# Substitutions in a nanobody directed at a phage gp6-like connector protein

The target was a phage gp6-like head-tail connector protein from Eubacteriales, possibly a single domain of it. The site was largely helical, with aromatic and aliphatic side chains lying among charged ones.

Target sequence: MKVSEIEEMYLIDYLRLDDPEEAEKREIGIALVSAREYVKTYTGLSEEEIDQHEDITIAVCILVADMFENKSLYLDYKSKETNKTVEAILGMHSVNLI

Starting nanobody (VHH) sequence: QVQLVESGGGLVQAGGSLRLSCAASGFTDHIILMNWFRRAPGKEREFVAAIMEPDGKTFYTDSVQGRFTISRDHAKNTVSLQMNSLRPEDTAVYYCAANTRYNRRLSEYWGQGTRVTVSA

Computed backbone of the complex, before any changes:
């Protein structure tokens, strides 16, 4: 499954939400947009290049879970608490020299 | 109380195979994915493979695609990594990890690692 193929229903199942409210669905959608932007910024890759690496899909799912569960949006992020699985995946694909 | 314990590491010739196992115990949280990392001498840790809980979908880093297989045994609460066609560059300490969710809290746990050495 590619990052571009992630659907809201998959994330609802991944988060184990039963009959989510409209507000929760909206939060998931915002988190998905934010997670995709985070990955693009972190790696320096285009959306097409990101889709060539299906392991990045795991990083996006974890980021969505983190943003949704902690009610943190991309705008308030701090790098010190990034999930180590996310860091390992994104670090392997990053073209940024940081 | 929460523990991830890796086993199955060792010394193997290039082209050989090993099966790593990770036993998960003491978890009160829902495990949402399990994965393997590795750390080669002098390198940062590297993602190897993952298995997702909702559908059992598997993901691999490019360098192990087609050679490694991750699988999970729900009855024994273990995750395994079958490593085939091993190469010297697969030499590393391999770590098991789990991401969990409980009461709107995401947590990450990892084990102490098991050493794999692949000789030319």

All structures and binding changes came from a structure prediction model's assessment of each interface, and none was measured. Residues were numbered sequentially along each chain, without an antibody numbering scheme. A script chose the binder substitutions, and each candidate was built from and compared with the template, the best design up to that point.

## CDR2 and the neighbouring loops

The first candidate carried Glu53Leu in CDR2, where the glutamate only grazed target Arg16. Predicted binding stayed put, and the template was kept. Leucine was equally marginal, although binder Ile32 gained contact with target Arg16.

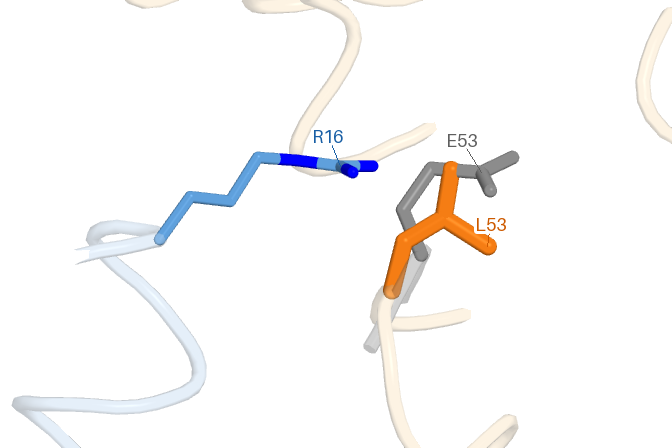
Glu53Leu beside target Arg16, with the old side chain in gray, the new one in orange and the target residue in blue. Here and below, any dashes link polar atoms that lie close in one sampled model; only those that persist from model to model count as bonds in the text.

Pro54Trp, Asp55Ile and Phe59Glu were combined in CDR2. The proline had rested on target Tyr14, the aspartate had hydrogen-bonded to target Tyr10, and the phenylalanine had covered target Glu54, Thr57 and Ile58. The set was predicted to destabilize the complex and was dropped. None of the new side chains could be placed reliably. A carboxylate near target Glu54 may have been unfavorable, but its effect was not isolated.

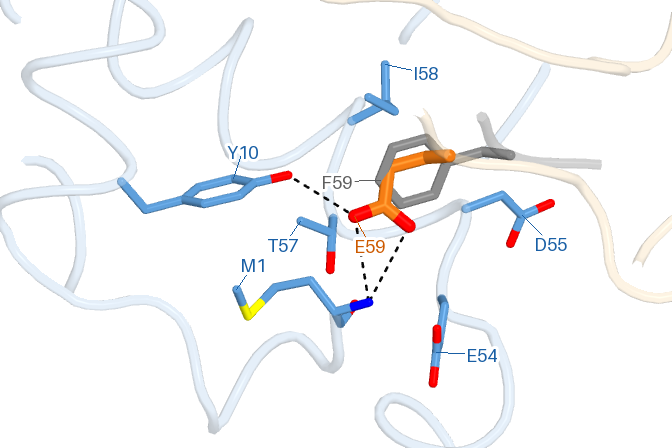
Phe59Glu with target Glu54, Thr57 and Ile58.

Thr28Ile, Asp55Gly and Asn99Phe altered all three CDRs. The threonine had no steady partner, while the aspartate and asparagine hydrogen-bonded to target Tyr10 and Asn83, respectively. The computed verdict was neutral, and the template stood. Both bonds disappeared, as did one from binder Asn35 to target Thr85, while the phenylalanine met target Ile62. Either these bonds mattered little or the new packing offset their loss.

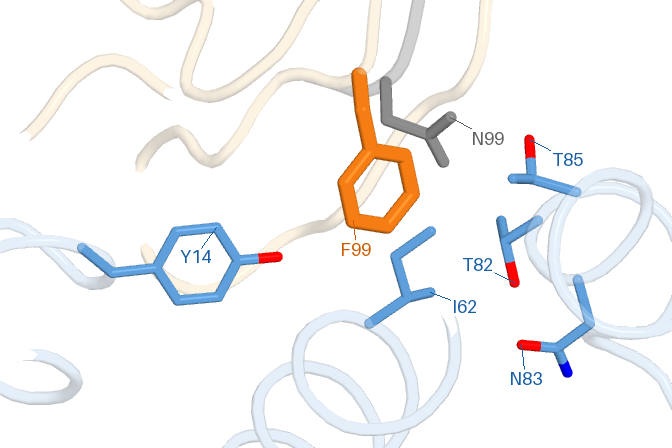
Asn99Phe among target Ile62, Asn83 and Thr85.

Ile31Trp replaced a CDR1 residue that lay just within reach of target Arg16. Once it was made, the modelled interaction remained about as strong as in the template, which was retained. The new residue hydrogen-bonded to that arginine through its backbone, suggesting that the large ring itself added little.

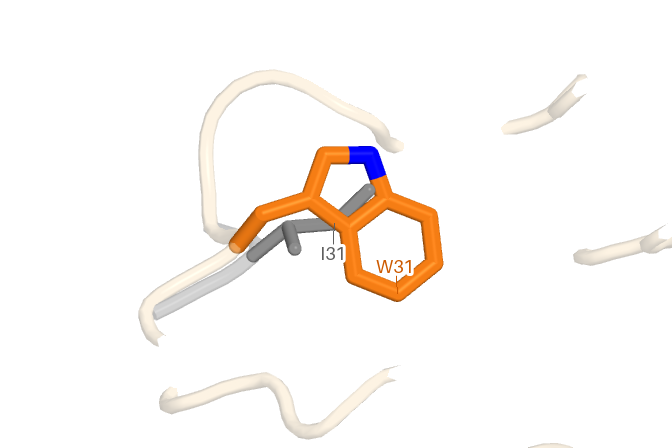
Ile31Trp, with no target residue near enough to be drawn.

The binder was next altered by Pro54His, at the CDR2 proline lying against target Tyr14. Its predicted grip tightened, and this candidate became the template. Histidine kept that contact and also reached target Tyr10 and Asp13. A flat, polar ring plausibly suited a patch that mixed aromatic and acidic groups.

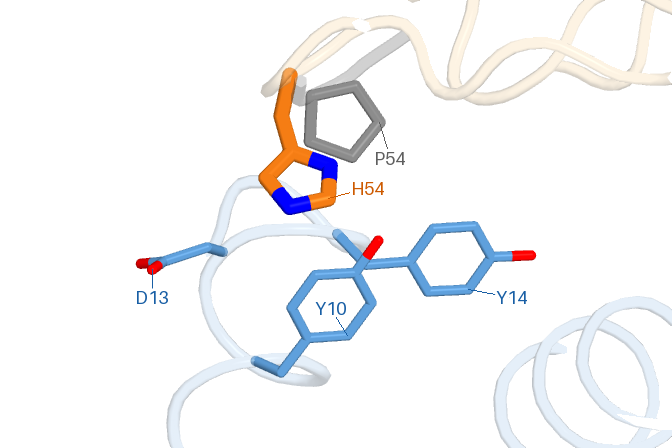
Pro54His with target Tyr10, Asp13 and Tyr14.

Ile32Phe and Asn35Lys in CDR1 were introduced with Phe59Tyr in CDR2. The isoleucine had contacted target Tyr14, the asparagine had brushed target Thr85, and the phenylalanine had spanned target Met1, Glu54, Thr57 and Ile58. Against the template, the candidate lost on predicted affinity. The lysine and tyrosine formed hydrogen bonds to target Thr85 and Tyr10, respectively, but bonds from binder Asp55 to target Tyr10 and from binder Thr61 to target Asp55 vanished. Partly burying a lysine may have been costly, although no single substitution could be blamed.

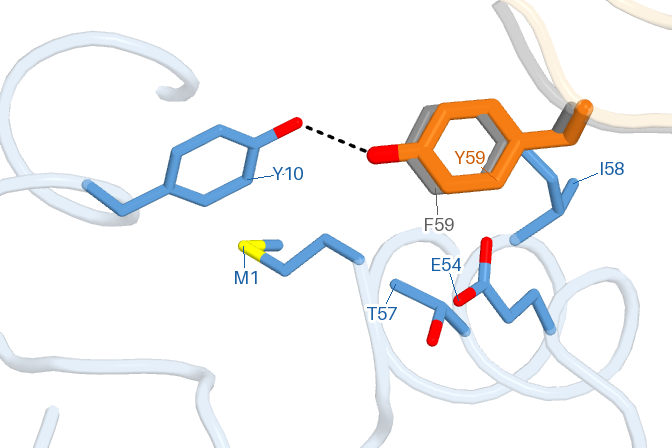
Phe59Tyr with target Met1, Tyr10, Glu54, Thr57 and Ile58.

## The surface around target Tyr10, Tyr14 and Ile62

Met52Trp enlarged a CDR2 side chain nestled against target Tyr14 and Cys61. Predicted binding fell sharply. The tryptophan had no dependable modelled position, so the cause was uncertain, but a rigid indole probably could not fit where flexible methionine had.

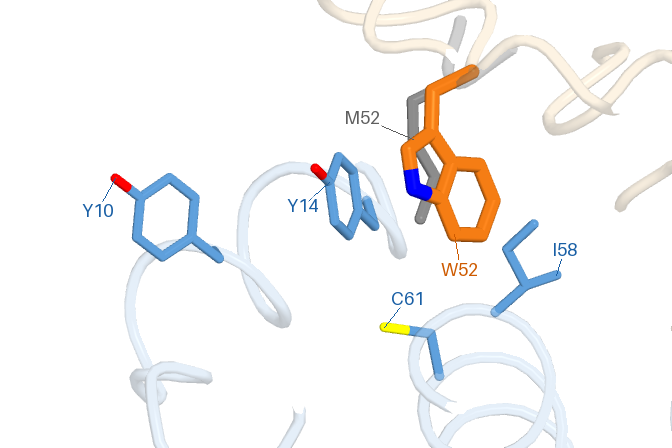
Met52Trp with target Tyr10, Tyr14, Ile58 and Cys61.

Lys57Val shortened a CDR2 residue that leaned on target Tyr10. The expected outcome was a less stable complex. Valine scarcely reached the ring, suggesting that the length of lysine had been useful. Binder Arg45 also lost its packing against target Lys84.

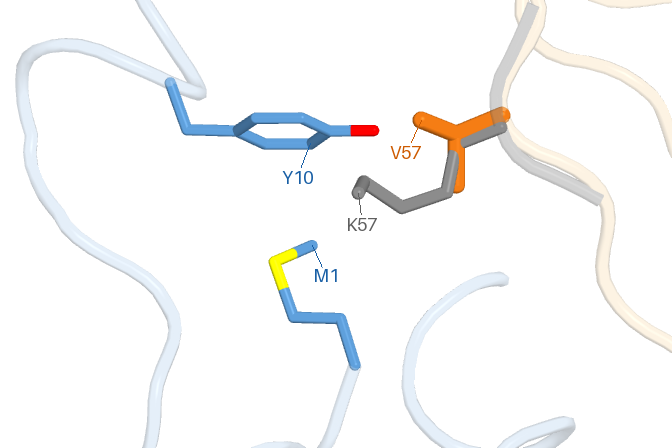
Lys57Val near target Met1 and Tyr10.

Asn99Asp put a charge on the CDR3 residue that hydrogen-bonded to target Asn83. The prediction was neutral, leaving the template in place. Aspartate gave up the bond and only skimmed target Ile62. Together with the earlier phenylalanine candidate, this implied that the bond was dispensable.

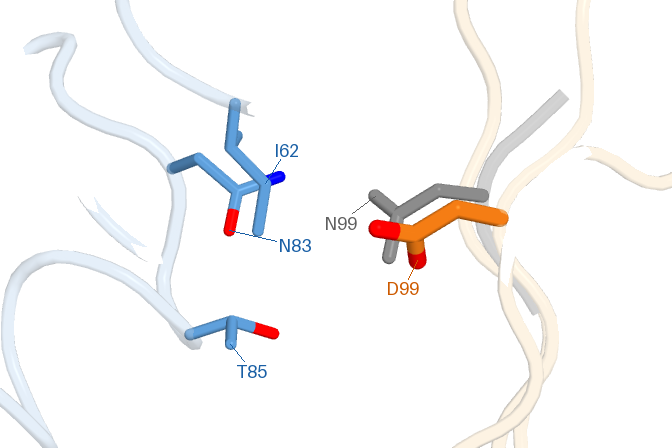
Asn99Asp with target Ile62, Asn83 and Thr85.

His54Ile removed the ring that touched target Tyr10, Asp13 and Tyr14. With this substitution, the modelled interaction was undermined. Isoleucine contacted only target Asp13, a poor partner for a hydrocarbon, and losing both tyrosine contacts probably contributed.

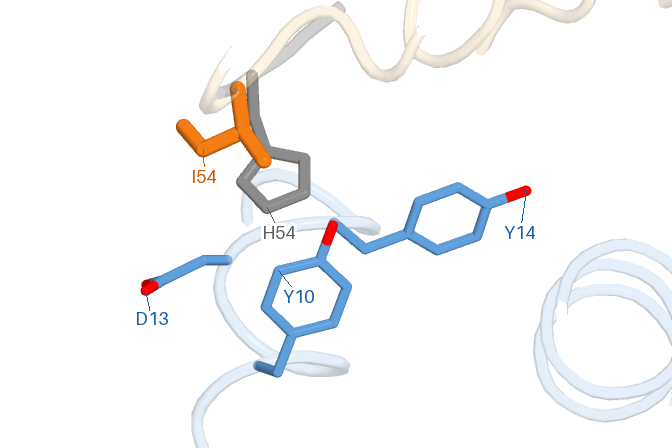
His54Ile beside target Tyr10, Asp13 and Tyr14.

Leu33Thr altered the binder where CDR1 sat against target Ile58 and Ile62. Its computed hold on the target loosened. Threonine made only glancing contact with target Tyr14 and Ile58, and was likely too short and polar for this hydrophobic surface.

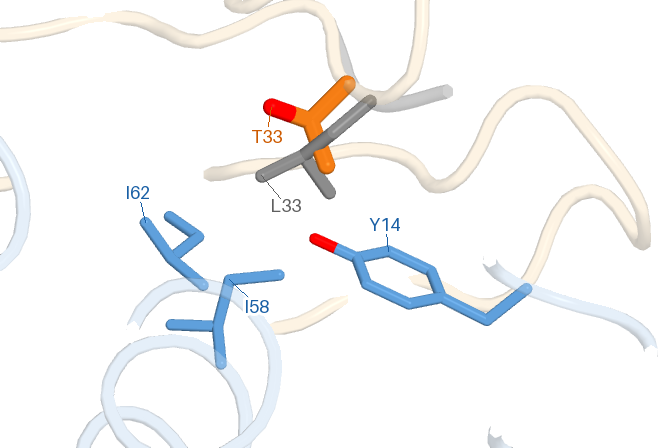
Leu33Thr with target Tyr14, Ile58 and Ile62.

His54Tyr placed a larger ring where histidine met target Tyr10, Asp13 and Tyr14. This candidate trailed the template in predicted affinity. Tyrosine touched target Tyr10 and Asp13 and hydrogen-bonded to the latter, which apparently did not make up for losing target Tyr14.

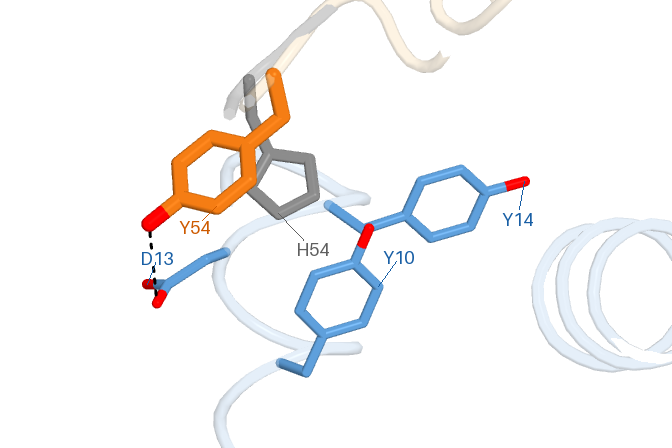
His54Tyr with target Tyr10, Asp13 and Tyr14.

His54Asn offered a small amide to the same three target residues. Computed binding held level, and histidine stayed in the template. Asparagine hydrogen-bonded to target Asp13 while resting on target Tyr14. Engaging both residues at once seemed to distinguish histidine and asparagine from proline, isoleucine and tyrosine.

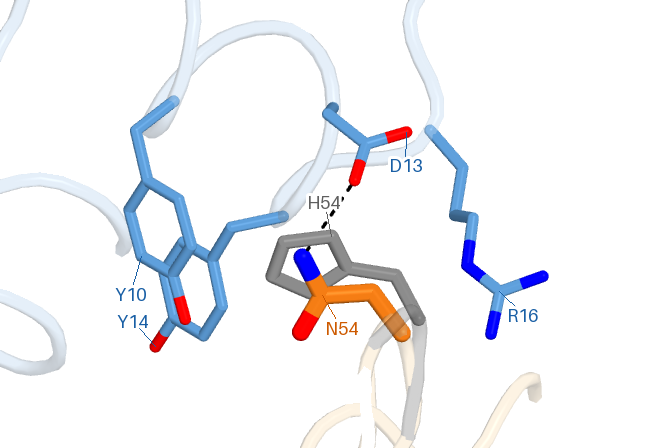
His54Asn near target Tyr10, Asp13, Tyr14 and Arg16.

## CDR3 and the flanks of CDR2

Arg101Tyr replaced a CDR3 arginine that formed a salt bridge with target Glu69. It was predicted to stabilize the complex and was carried forward. Tyrosine settled against target Leu15, Ala65 and Phe68, while binder Arg104 gained a salt bridge to target Glu27 and a hydrogen bond to the backbone of target Phe68. Covering this nonpolar patch was probably worth more than the original ion pair.

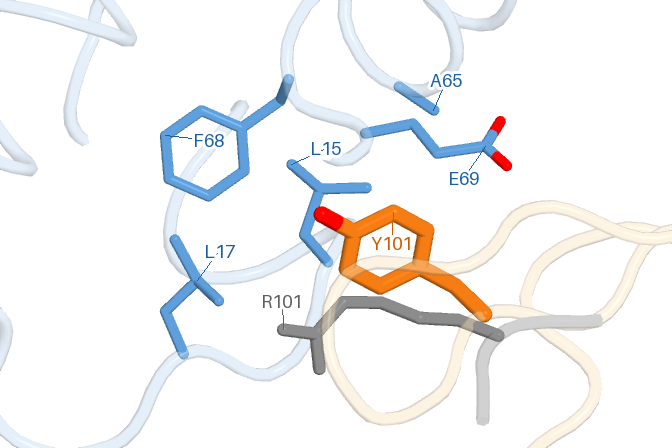
Arg101Tyr among target Leu15, Ala65, Phe68 and Glu69.

Ala50Ser and Thr58Ala in CDR2 came with Arg105Lys in CDR3. The original alanine had touched target Ile58, while the threonine had no steady partner and the arginine only grazed target Glu69. The computed verdict was a gain, and all three entered the template. Serine kept the contact with target Ile58, and the new alanine and lysine were peripheral. Binder Phe47 gained packing against target Ile58 and the backbone of binder Tyr60 bonded to target Glu54, while binder Asn99 lost its bond to target Asn83. A small shift in seating may have helped, but the contacts singled out no substitution.

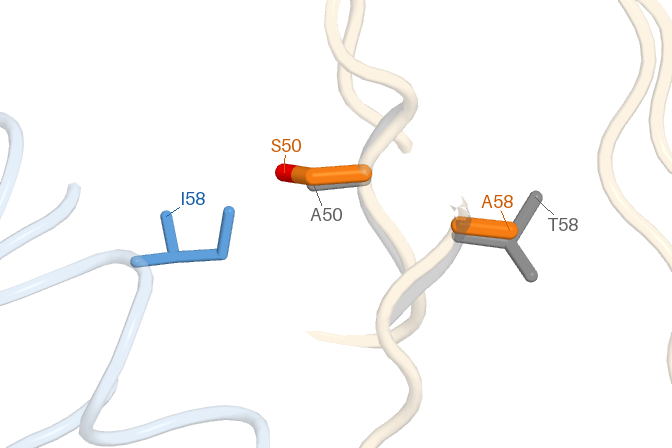
Ala50Ser and Thr58Ala with target Ile58.

Arg104Gln removed a CDR3 charge paired with target Glu24 and Glu27. The arginine had also bonded to the backbone of target Phe68 and lain against that residue and target Lys71. After the substitution, the predicted strength of the interaction was essentially preserved, and the template was kept. Glutamine merely brushed target Glu69. The salt bridges may have been offset by the cost of shedding water and by repulsion from target Lys71.

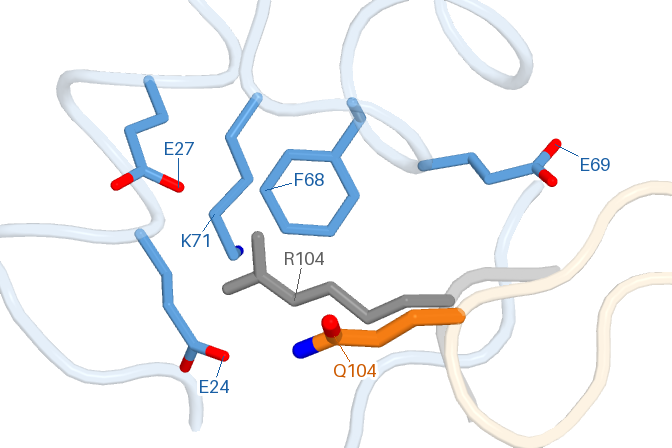
Arg104Gln with target Glu24, Glu27, Phe68, Glu69 and Lys71.

## The interface as a whole

The best design carried Ala50Ser, Pro54His, Thr58Ala, Arg101Tyr and Arg105Lys. Its predicted binding was far better than that of the starting nanobody, and its interface was modelled with moderate confidence.

Final sequence: QVQLVESGGGLVQAGGSLRLSCAASGFTDHIILMNWFRRAPGKEREFVASIMEHDGKAFYTDSVQGRFTISRDHAKNTVSLQMNSLRPEDTAVYYCAANTYYNRKLSEYWGQGTRVTVSA

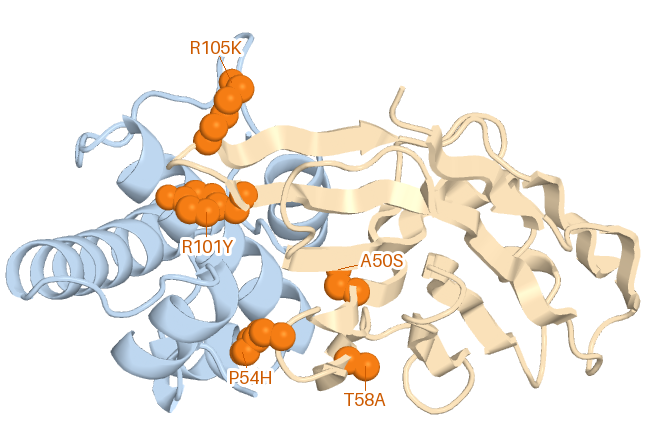
The final complex, with the target in pale blue, the binder in pale orange and side chains differing from the start as orange spheres.

The predictions favored a binder that covered the target's nonpolar patches with side chains of fitting size. In the binder, this meant leucine at position 33 against target Ile58 and Ile62, flexible methionine at 52 against target Tyr14 and Cys61, and tyrosine at 101 against target Leu15 and Ala65. Binder position 54 did best with a compact polar residue, histidine or asparagine, that reached both target Asp13 and Tyr14. Binder Phe37, Phe47, Phe59 and Trp110 supplied further aromatic packing, although none was varied alone.

The predictions disfavored tryptophan at binder position 52, isoleucine or tyrosine at 54, and the shorter threonine at 33 or valine at 57. Polar contacts were a poor guide on their own: those of binder Asn99 and Arg104 could be lost at little computed cost, and new hydrogen bonds did not ensure a predicted gain.